Fitting a nanobody to a PatA-like domain

How can a few protein loops grip a surface that mixes charged side chains, which are costly to strip of water, with nonpolar ones, which favor being covered? That is the problem posed by this site on a PatA-like N-terminal domain-containing protein from Actinomycetota. Every structure and every change in binding described here is computed, and none is measured.

The target sequence is: MAVNGRLDCFALGDVLQVLSLRRASGIVRISGDCAQGEIHLEAGAPVRAGTEGGQAGEDAFFLLLRNSSGEFTFHSQDDLSTTTEATEEAGTPMPRGTEITRRLDALLLQAAHMQTSAST

The starting nanobody is: QVQLQESGGGLVQAGGSLRLSCVASGRTFFSDVMVWFRQAPGKERKFVAAIDYSVTEYAESVKGRFTISRDNAKNTVHLQMNSLKPEDTAVYYCHSENYFTKANYWGKGTQVTVSS

Numbering runs sequentially along each chain, without an antibody scheme, and residues belong to the binder unless marked as the target's. Each candidate is made from, and compared with, the parent sequence, meaning the best design so far. The first parent has no reliably modelled position on the target, so its contacts are unknown.

1. Following Asp52 to Ser and Tyr53 to Glu in CDR2, with Asn104 to Leu in CDR3, how does the candidate compare with its parent? It is predicted to bind worse. The replacements shift a negative charge along the loop and remove an aromatic ring, but neither design settles on the target, so the cause is unknown.

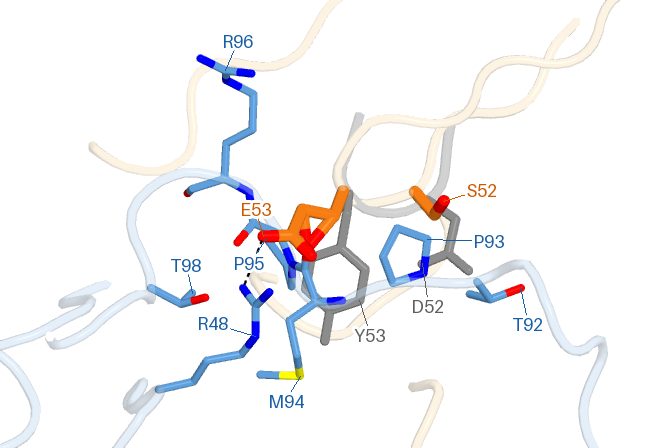
Tyr53 to Glu and Asp52 to Ser near target Arg48 and Pro95, with the old binder laid onto the new pose, old side chains gray, new ones orange and target residues blue. Here and below, any dashes link polar atoms that lie close in one sampled model; some don't hold up in repeat predictions, and the text doesn't count them.

2. What would you expect from Ile51 to Thr, Asp52 to Gly and Ser54 to Gly, all in CDR2? Expect weaker binding, probably. Two glycines may loosen the loop, though the placement remains too uncertain to tell.

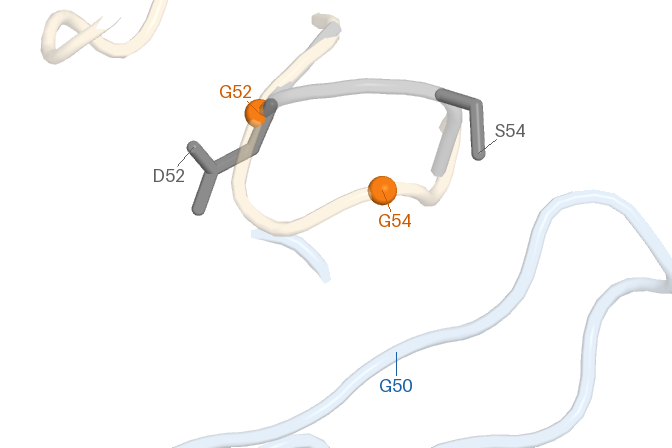
Asp52 to Gly and Ser54 to Gly near target Gly50, with the old binder laid onto the new pose.

3. Is there any benefit from Phe30 to Leu and Asp32 to Pro in CDR1, with Tyr53 to Gln in CDR2? None; the set is a predicted liability. Two rings go and proline constrains the backbone, but no dependable contacts link either change to the result.

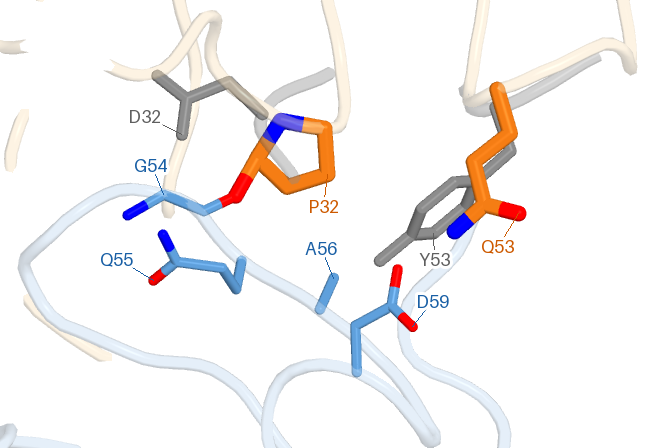
Tyr53 to Gln and Asp32 to Pro near target Gly54, Gln55 and Ala56, with the old binder laid onto the new pose.

4. Do Tyr53 to Asn and Ser54 to His in CDR2, with Thr101 to Tyr and Tyr105 to Trp in CDR3, cost us anything? Yes, predicted binding falls. Extra aromatic bulk in CDR3 comes with no convincing fit to the target.

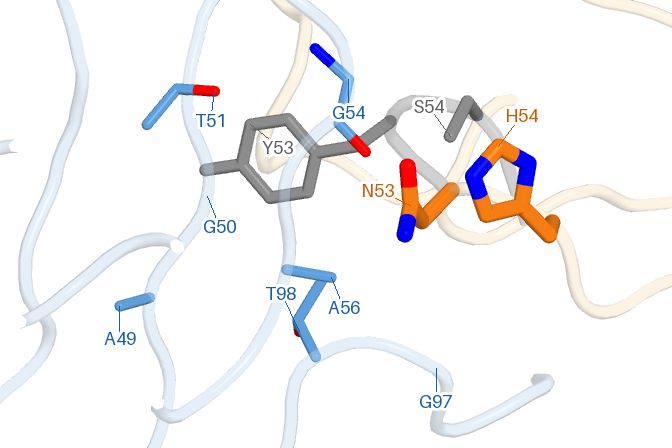
Tyr53 to Asn and Ser54 to His near target Ala49, Gly50 and Thr51.

5. Do Ser31 to Asp, Ile51 to Arg, Tyr53 to Phe and Tyr99 to Val, spread over all three loops, weaken or strengthen binding? They weaken it in the prediction. The complex is still unresolved, and no single replacement can be blamed.

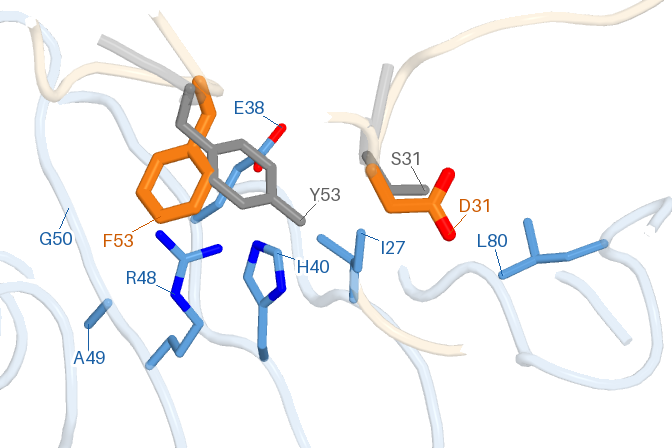
Tyr53 to Phe and Ser31 to Asp near target Glu38, His40 and Arg48, with the old binder laid onto the new pose.

6. Following Ser54 to Asn and Val55 to Thr in CDR2, with Asn104 to Arg in CDR3, how does the binder fare? It is predicted to bind comparably. A tie between two uncertain complexes teaches little, and the starting sequence remains the parent.

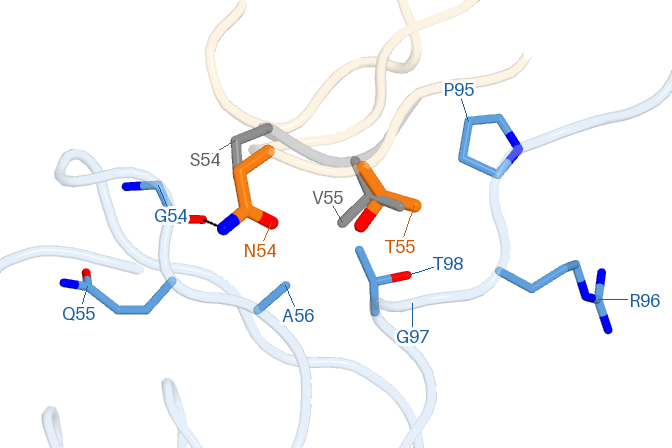
Val55 to Thr and Ser54 to Asn near target Gly54, Ala56 and Pro95.

7. What would you expect from Glu57 to Lys in CDR2 and Glu97 to Phe in CDR3? Expect much stronger binding, and this candidate becomes the parent. A credible complex appears, with Lys57 lying against target Pro93 and Pro95, and Phe97 against target Thr87 and Glu88. Removing two negative charges plausibly eases the approach to a loop carrying target Glu85, Glu88 and Glu89, while lysine's hydrocarbon stem suits the proline rings. The two replacements share the credit.

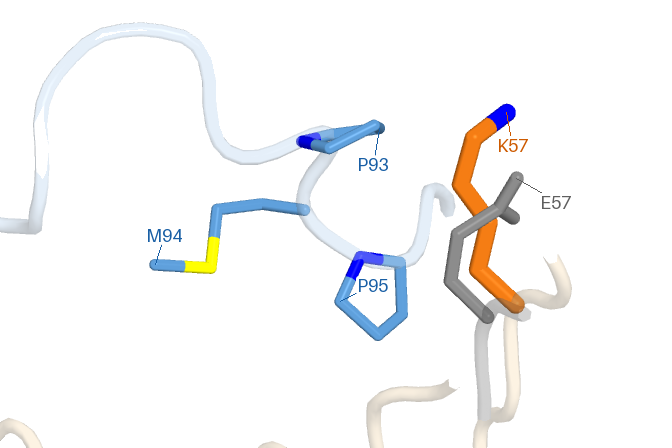
Glu57 to Lys beside target Pro93, Met94 and Pro95.

8. Ser31 in CDR1 grazes target Glu38 and Arg48, while Ser54 in CDR2 hydrogen-bonds to the backbone of target Gly54. Is there any benefit from Ser31 to Arg and Ser54 to Asp? None; the predicted loss is large. Arg31 forms a salt bridge with target Glu38 but sits close to the like charge of target Arg29. Asp54 keeps the bond between backbones and loses serine's additional one, and Tyr53 and Phe100 shed some contacts. These costs probably outweigh the bridge.

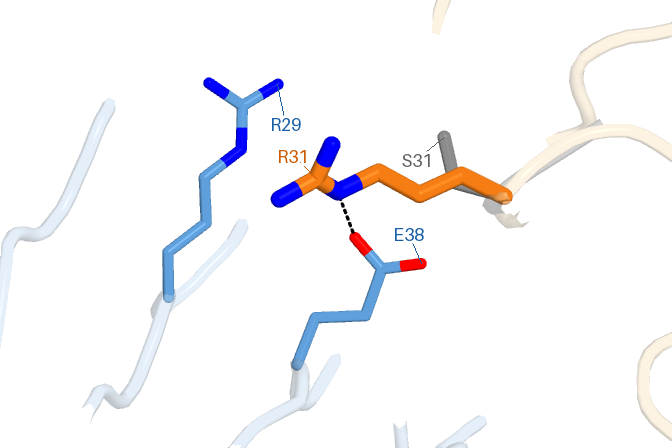
Ser31 to Arg beside target Arg29 and Glu38.

9. In CDR3, Phe97 rests against target Thr87 and Glu88, and Lys102 skims target residues 85 to 87. Do Phe97 to Glu and Lys102 to Gly cost us anything? Yes, a great deal of predicted binding, and the placement becomes unreliable. Both replacements make the binder more negative beside an acidic loop, so repulsion is a reasonable suspect.

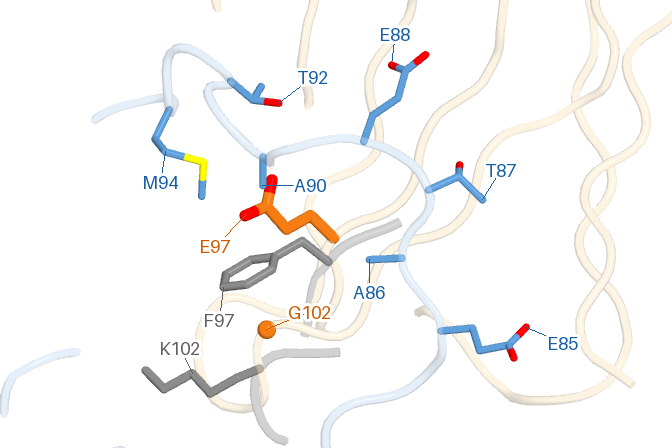
Lys102 to Gly and Phe97 to Glu near target Glu85, Thr87 and Glu88.

10. Near Phe97 and its contacts with the acidic loop, Tyr99 leans on target Arg48. Do Phe97 to Arg and Tyr99 to Ser weaken or strengthen binding? They weaken it sharply in the model. Arg97 makes a salt bridge with target Glu88 and Ser99 hydrogen-bonds to target Arg48, while Tyr53 loses its packing against target Glu38. Polar bonds compete with water, and these may not repay the loss of two broad rings.

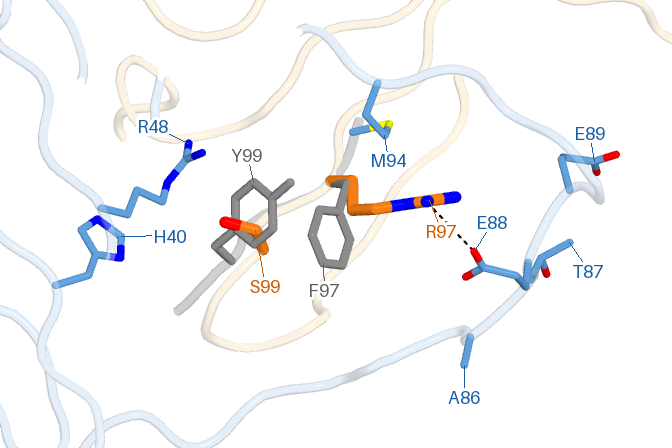
Phe97 to Arg and Tyr99 to Ser near target Arg48 and Glu88.

11. Val33 touches target Met94, Lys57 meets the two target prolines, and Ala103 has no lasting contact. Tyr53 hydrogen-bonds to target Glu38 and covers a patch including target Arg48, Ala49 and Gly50. Following Val33 to Leu, Tyr53 to Lys, Lys57 to Arg and Ala103 to Leu, how does the candidate compare? It is predicted to bind far worse, with no trustworthy placement. Losing tyrosine's flat face could matter, though the four replacements cannot be separated.

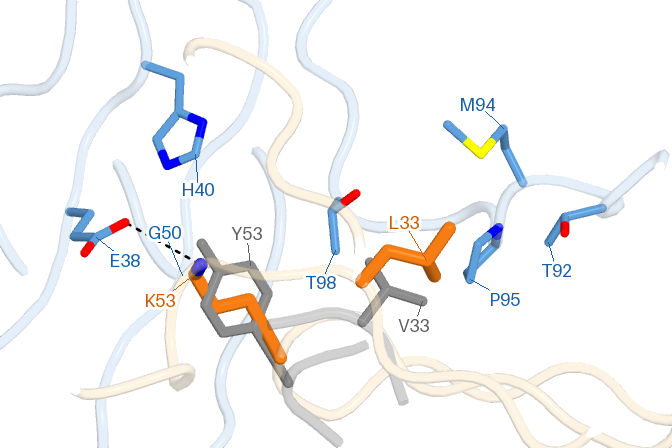
Tyr53 to Lys and Val33 to Leu near target Glu38, His40 and Met94.

12. Phe30 in CDR1 covers target Gly37, Glu38, Thr51 and Glu52, Val33 meets target Met94, and His95 and Lys102 brush the acidic loop. What would you expect from Phe30 to Asn, Val33 to Tyr, His95 to Asn and Lys102 to Ile? Expect much weaker binding, likely. The modelled complex loses its definition. Asparagine may cover too little of phenylalanine's patch, and tyrosine may crowd the space valine fills.

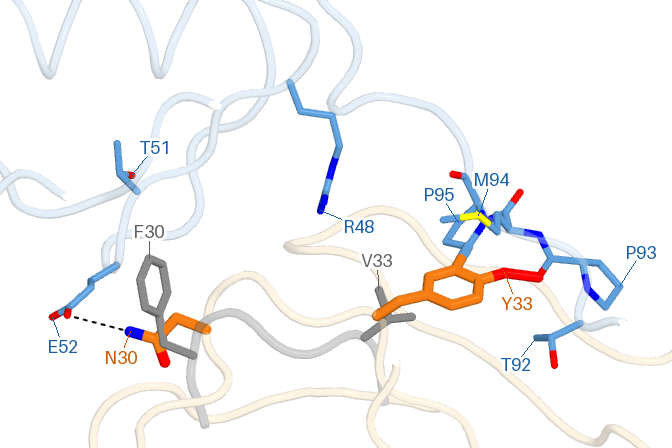
Val33 to Tyr and Phe30 to Asn near target Thr51, Glu52 and Met94.

13. Thr28 has no stable contact, Tyr99 lies against target Arg48, and Asp52 both salt-bridges that arginine and hydrogen-bonds to target Thr98. Is there any benefit from Thr28 to Leu, Asp52 to Glu and Tyr99 to Met? None; together they are a large predicted liability. Leu28 finds no steady partner, Glu52 keeps the bridge but drops the hydrogen bond, and Met99 contacts target Met94 instead. Tyr53 also slips off target Ala56 and Thr98. Preserving charge seems insufficient when the shapes around target Arg48 change.

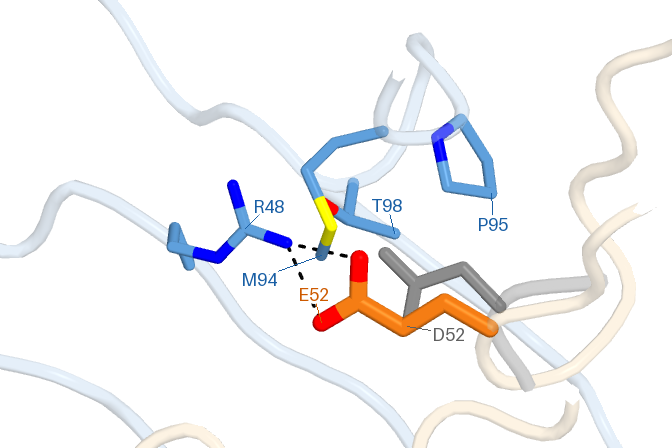
Asp52 to Glu beside target Arg48, Pro95 and Thr98.

14. Val55 sits against target Pro95 and Thr98. Phe97 and Lys102 border the acidic loop, where Asn104 hydrogen-bonds to the backbone of target Thr87. Do Val55 to Arg, Phe97 to Glu, Lys102 to Gly and Asn104 to His cost us anything? Yes, predicted binding drops steeply and the placement turns doubtful. The pair from candidate 9 does this alone, so we learn little about Arg55 or His104.

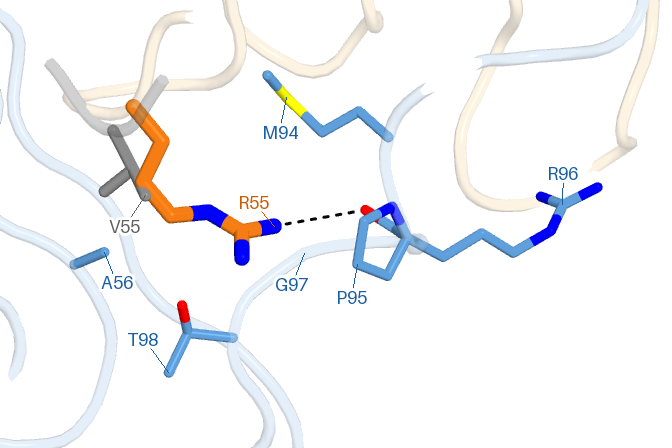
Val55 to Arg near target Ala56, Pro95 and Thr98.

15. Ala50 touches target Pro95, Ser54 bonds to target Gly54, and His95 grazes target Glu89. Phe100 spreads across a patch including target Ile27, His75 and Leu80, and makes a backbone hydrogen bond with target Gln77. Do Ala50 to Ile, Ser54 to Gly, His95 to Lys and Phe100 to Asn weaken or strengthen binding? They strengthen it in the prediction, and all four carry forward. Ile50 reaches target Met94 as well as Pro95, Gly54 retains the bond between backbones, and Lys95 lightly meets target Glu88 and Glu89. Tyr53 and Tyr99 pick up target His40. Asn100 keeps only target Ile27, and Asp52 loses its hydrogen bond to target Thr98, so added nonpolar packing and favorable charge may be covering those losses.

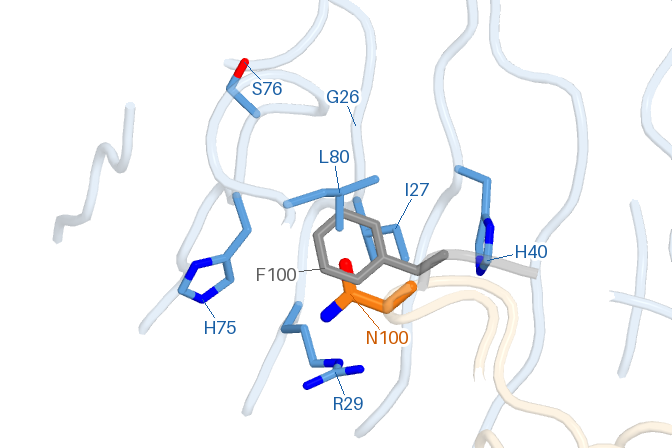
Phe100 to Asn near target Ile27, His75 and Leu80.

16. Asp52 bridges to target Arg48, Tyr53 hydrogen-bonds to target Glu38 and His40, and Gly54 pairs with the target backbone. Phe97 has no persistent contact in this parent. Following Asp52 to Ser, Tyr53 to Asn, Gly54 to Gln and Phe97 to Trp, how does the binder compare? It is predicted to bind far worse, and its position becomes uncertain. Removing the salt bridge's acid and the neighboring ring together probably undermines CDR2's hold.

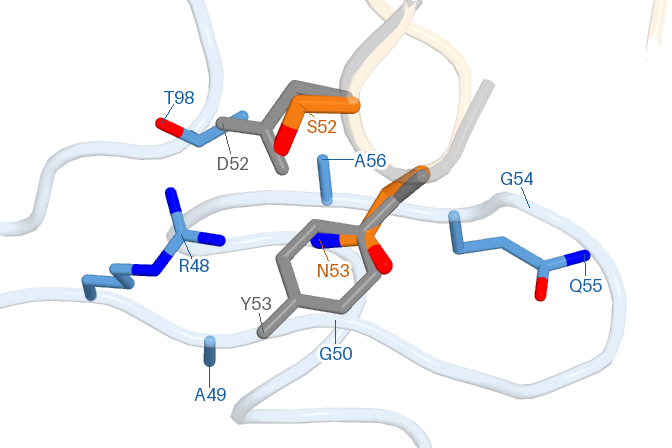
Tyr53 to Asn and Asp52 to Ser near target Arg48 and Gly50, with the candidate laid onto the earlier design's pose.

17. Phe30 and Gly54 keep their earlier partners, Tyr99 contacts target His40, Arg48 and Met94, and Asn100 touches target Ile27. What would you expect from Phe30 to His, Gly54 to Asn, Tyr99 to Glu and Asn100 to Tyr? Expect much weaker binding, probably. No dependable complex remains to explain it, although more polar residues at 30 and 99 could sacrifice packing.

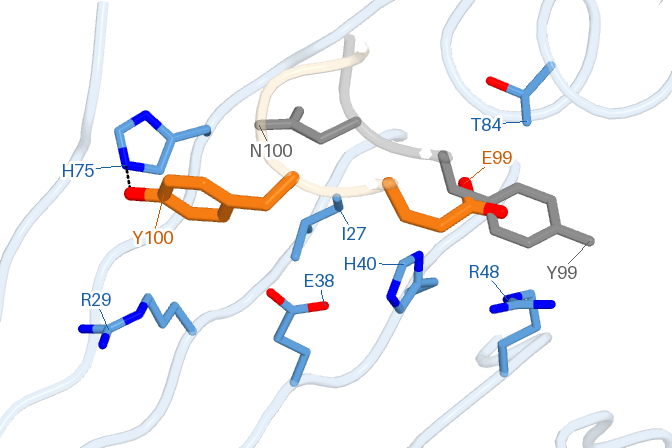
Tyr99 to Glu and Asn100 to Tyr near target Ile27, His40 and Arg48.

18. Val55 contacts target Pro95 and Thr98, Asn98 has no steady partner, and Asn100 reaches only target Ile27. Is there any benefit from Val55 to Ile, Asn98 to Ser and Asn100 to Tyr? Yes, a predicted benefit, and this becomes the parent. Tyr100 lies against target Ile27, His75 and Leu80 and hydrogen-bonds to target Arg29 and Glu38. Ile55 meets target Ala56 and Pro95, while Ser98 stays free. Ser31 gains a hydrogen bond to target Glu38, though Tyr53 gives up several contacts. Tyrosine's ring and hydroxyl seem suited to this mixed patch, but its appearance in candidate 17 too shows that it guarantees nothing alone.

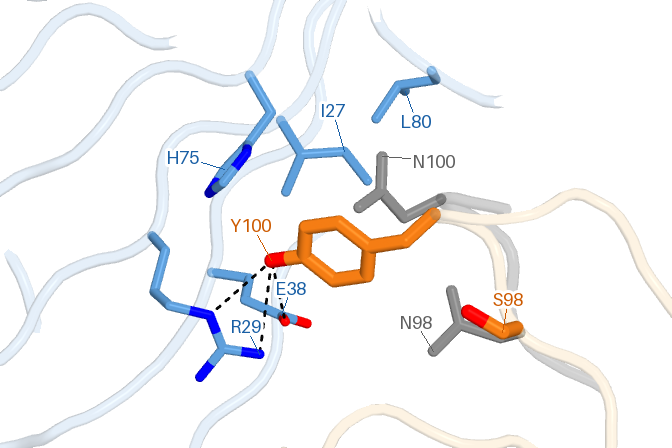
Asn100 to Tyr and Asn98 to Ser near target Ile27, Arg29, Glu38 and His75.

19. Phe30 now also reaches target Gln36, Ile50 rests on target Met94 and Pro95, Tyr99 meets target His40 and Arg48, and Lys102 skirts the acidic loop. Do Phe30 to His, Ile50 to Tyr, Tyr99 to His and Lys102 to Thr cost us anything? Yes, the predicted loss is large, and the placement is no longer secure. Histidines may be too small and polar for these patches, or tyrosine too bulky at 50.

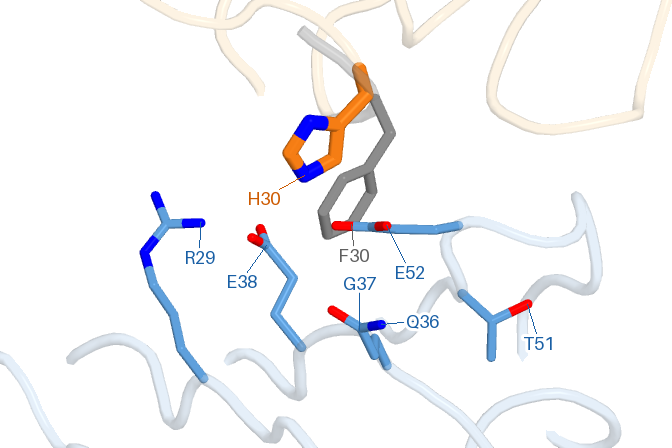
Phe30 to His near target Gln36, Gly37, Glu38 and Thr51.

The best design is candidate 18, which combines the replacements retained from candidates 7, 15 and 18. It has a confidently modelled interface and is predicted to bind far better than the start.

Its sequence is: QVQLQESGGGLVQAGGSLRLSCVASGRTFFSDVMVWFRQAPGKERKFVAIIDYGITKYAESVKGRFTISRDNAKNTVHLQMNSLKPEDTAVYYCKSFSYYTKANYWGKGTQVTVSS

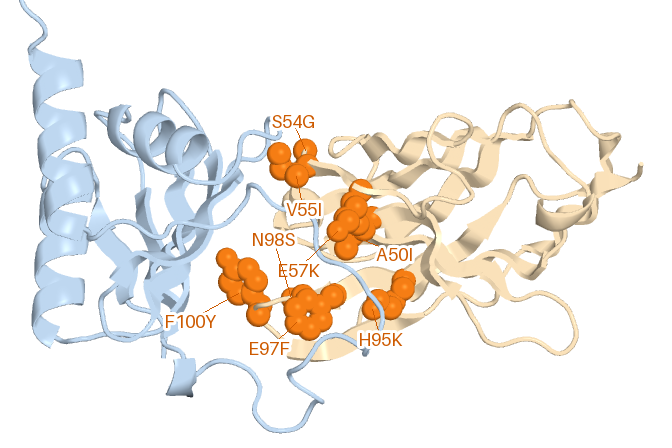
The whole final complex, with the target pale blue, the binder pale orange and side chains that differ from the start as orange spheres.

What does this target want from a binder? The predictions favor aromatic rings over its mixed surface: Phe30 over target Gly37 and Thr51, Tyr53 over target Ala49 and Gly50, Tyr99 against target His40 and Arg48, and Tyr100 between target Ile27 and the charged Arg29 and Glu38. They favor aliphatic surface from Val33, Ile50, Ile55 and the stem of Lys57 along target Pro93, Met94 and Pro95, with Phe97 beside target Thr87. Polar links complete the fit: the short acid Asp52 to target Arg48, a small Ser31 to target Glu38, and Gly54 and Asn104 to the target backbone.

The predictions disfavor added negative charge near the target's acidic loop, a positive side chain beside target Arg29, and trading the rings at 30, 53, 97 and 99 for polar groups, even when a new salt bridge results. Because every candidate changes several residues, these preferences are inferences from combinations and remain untested by experiment.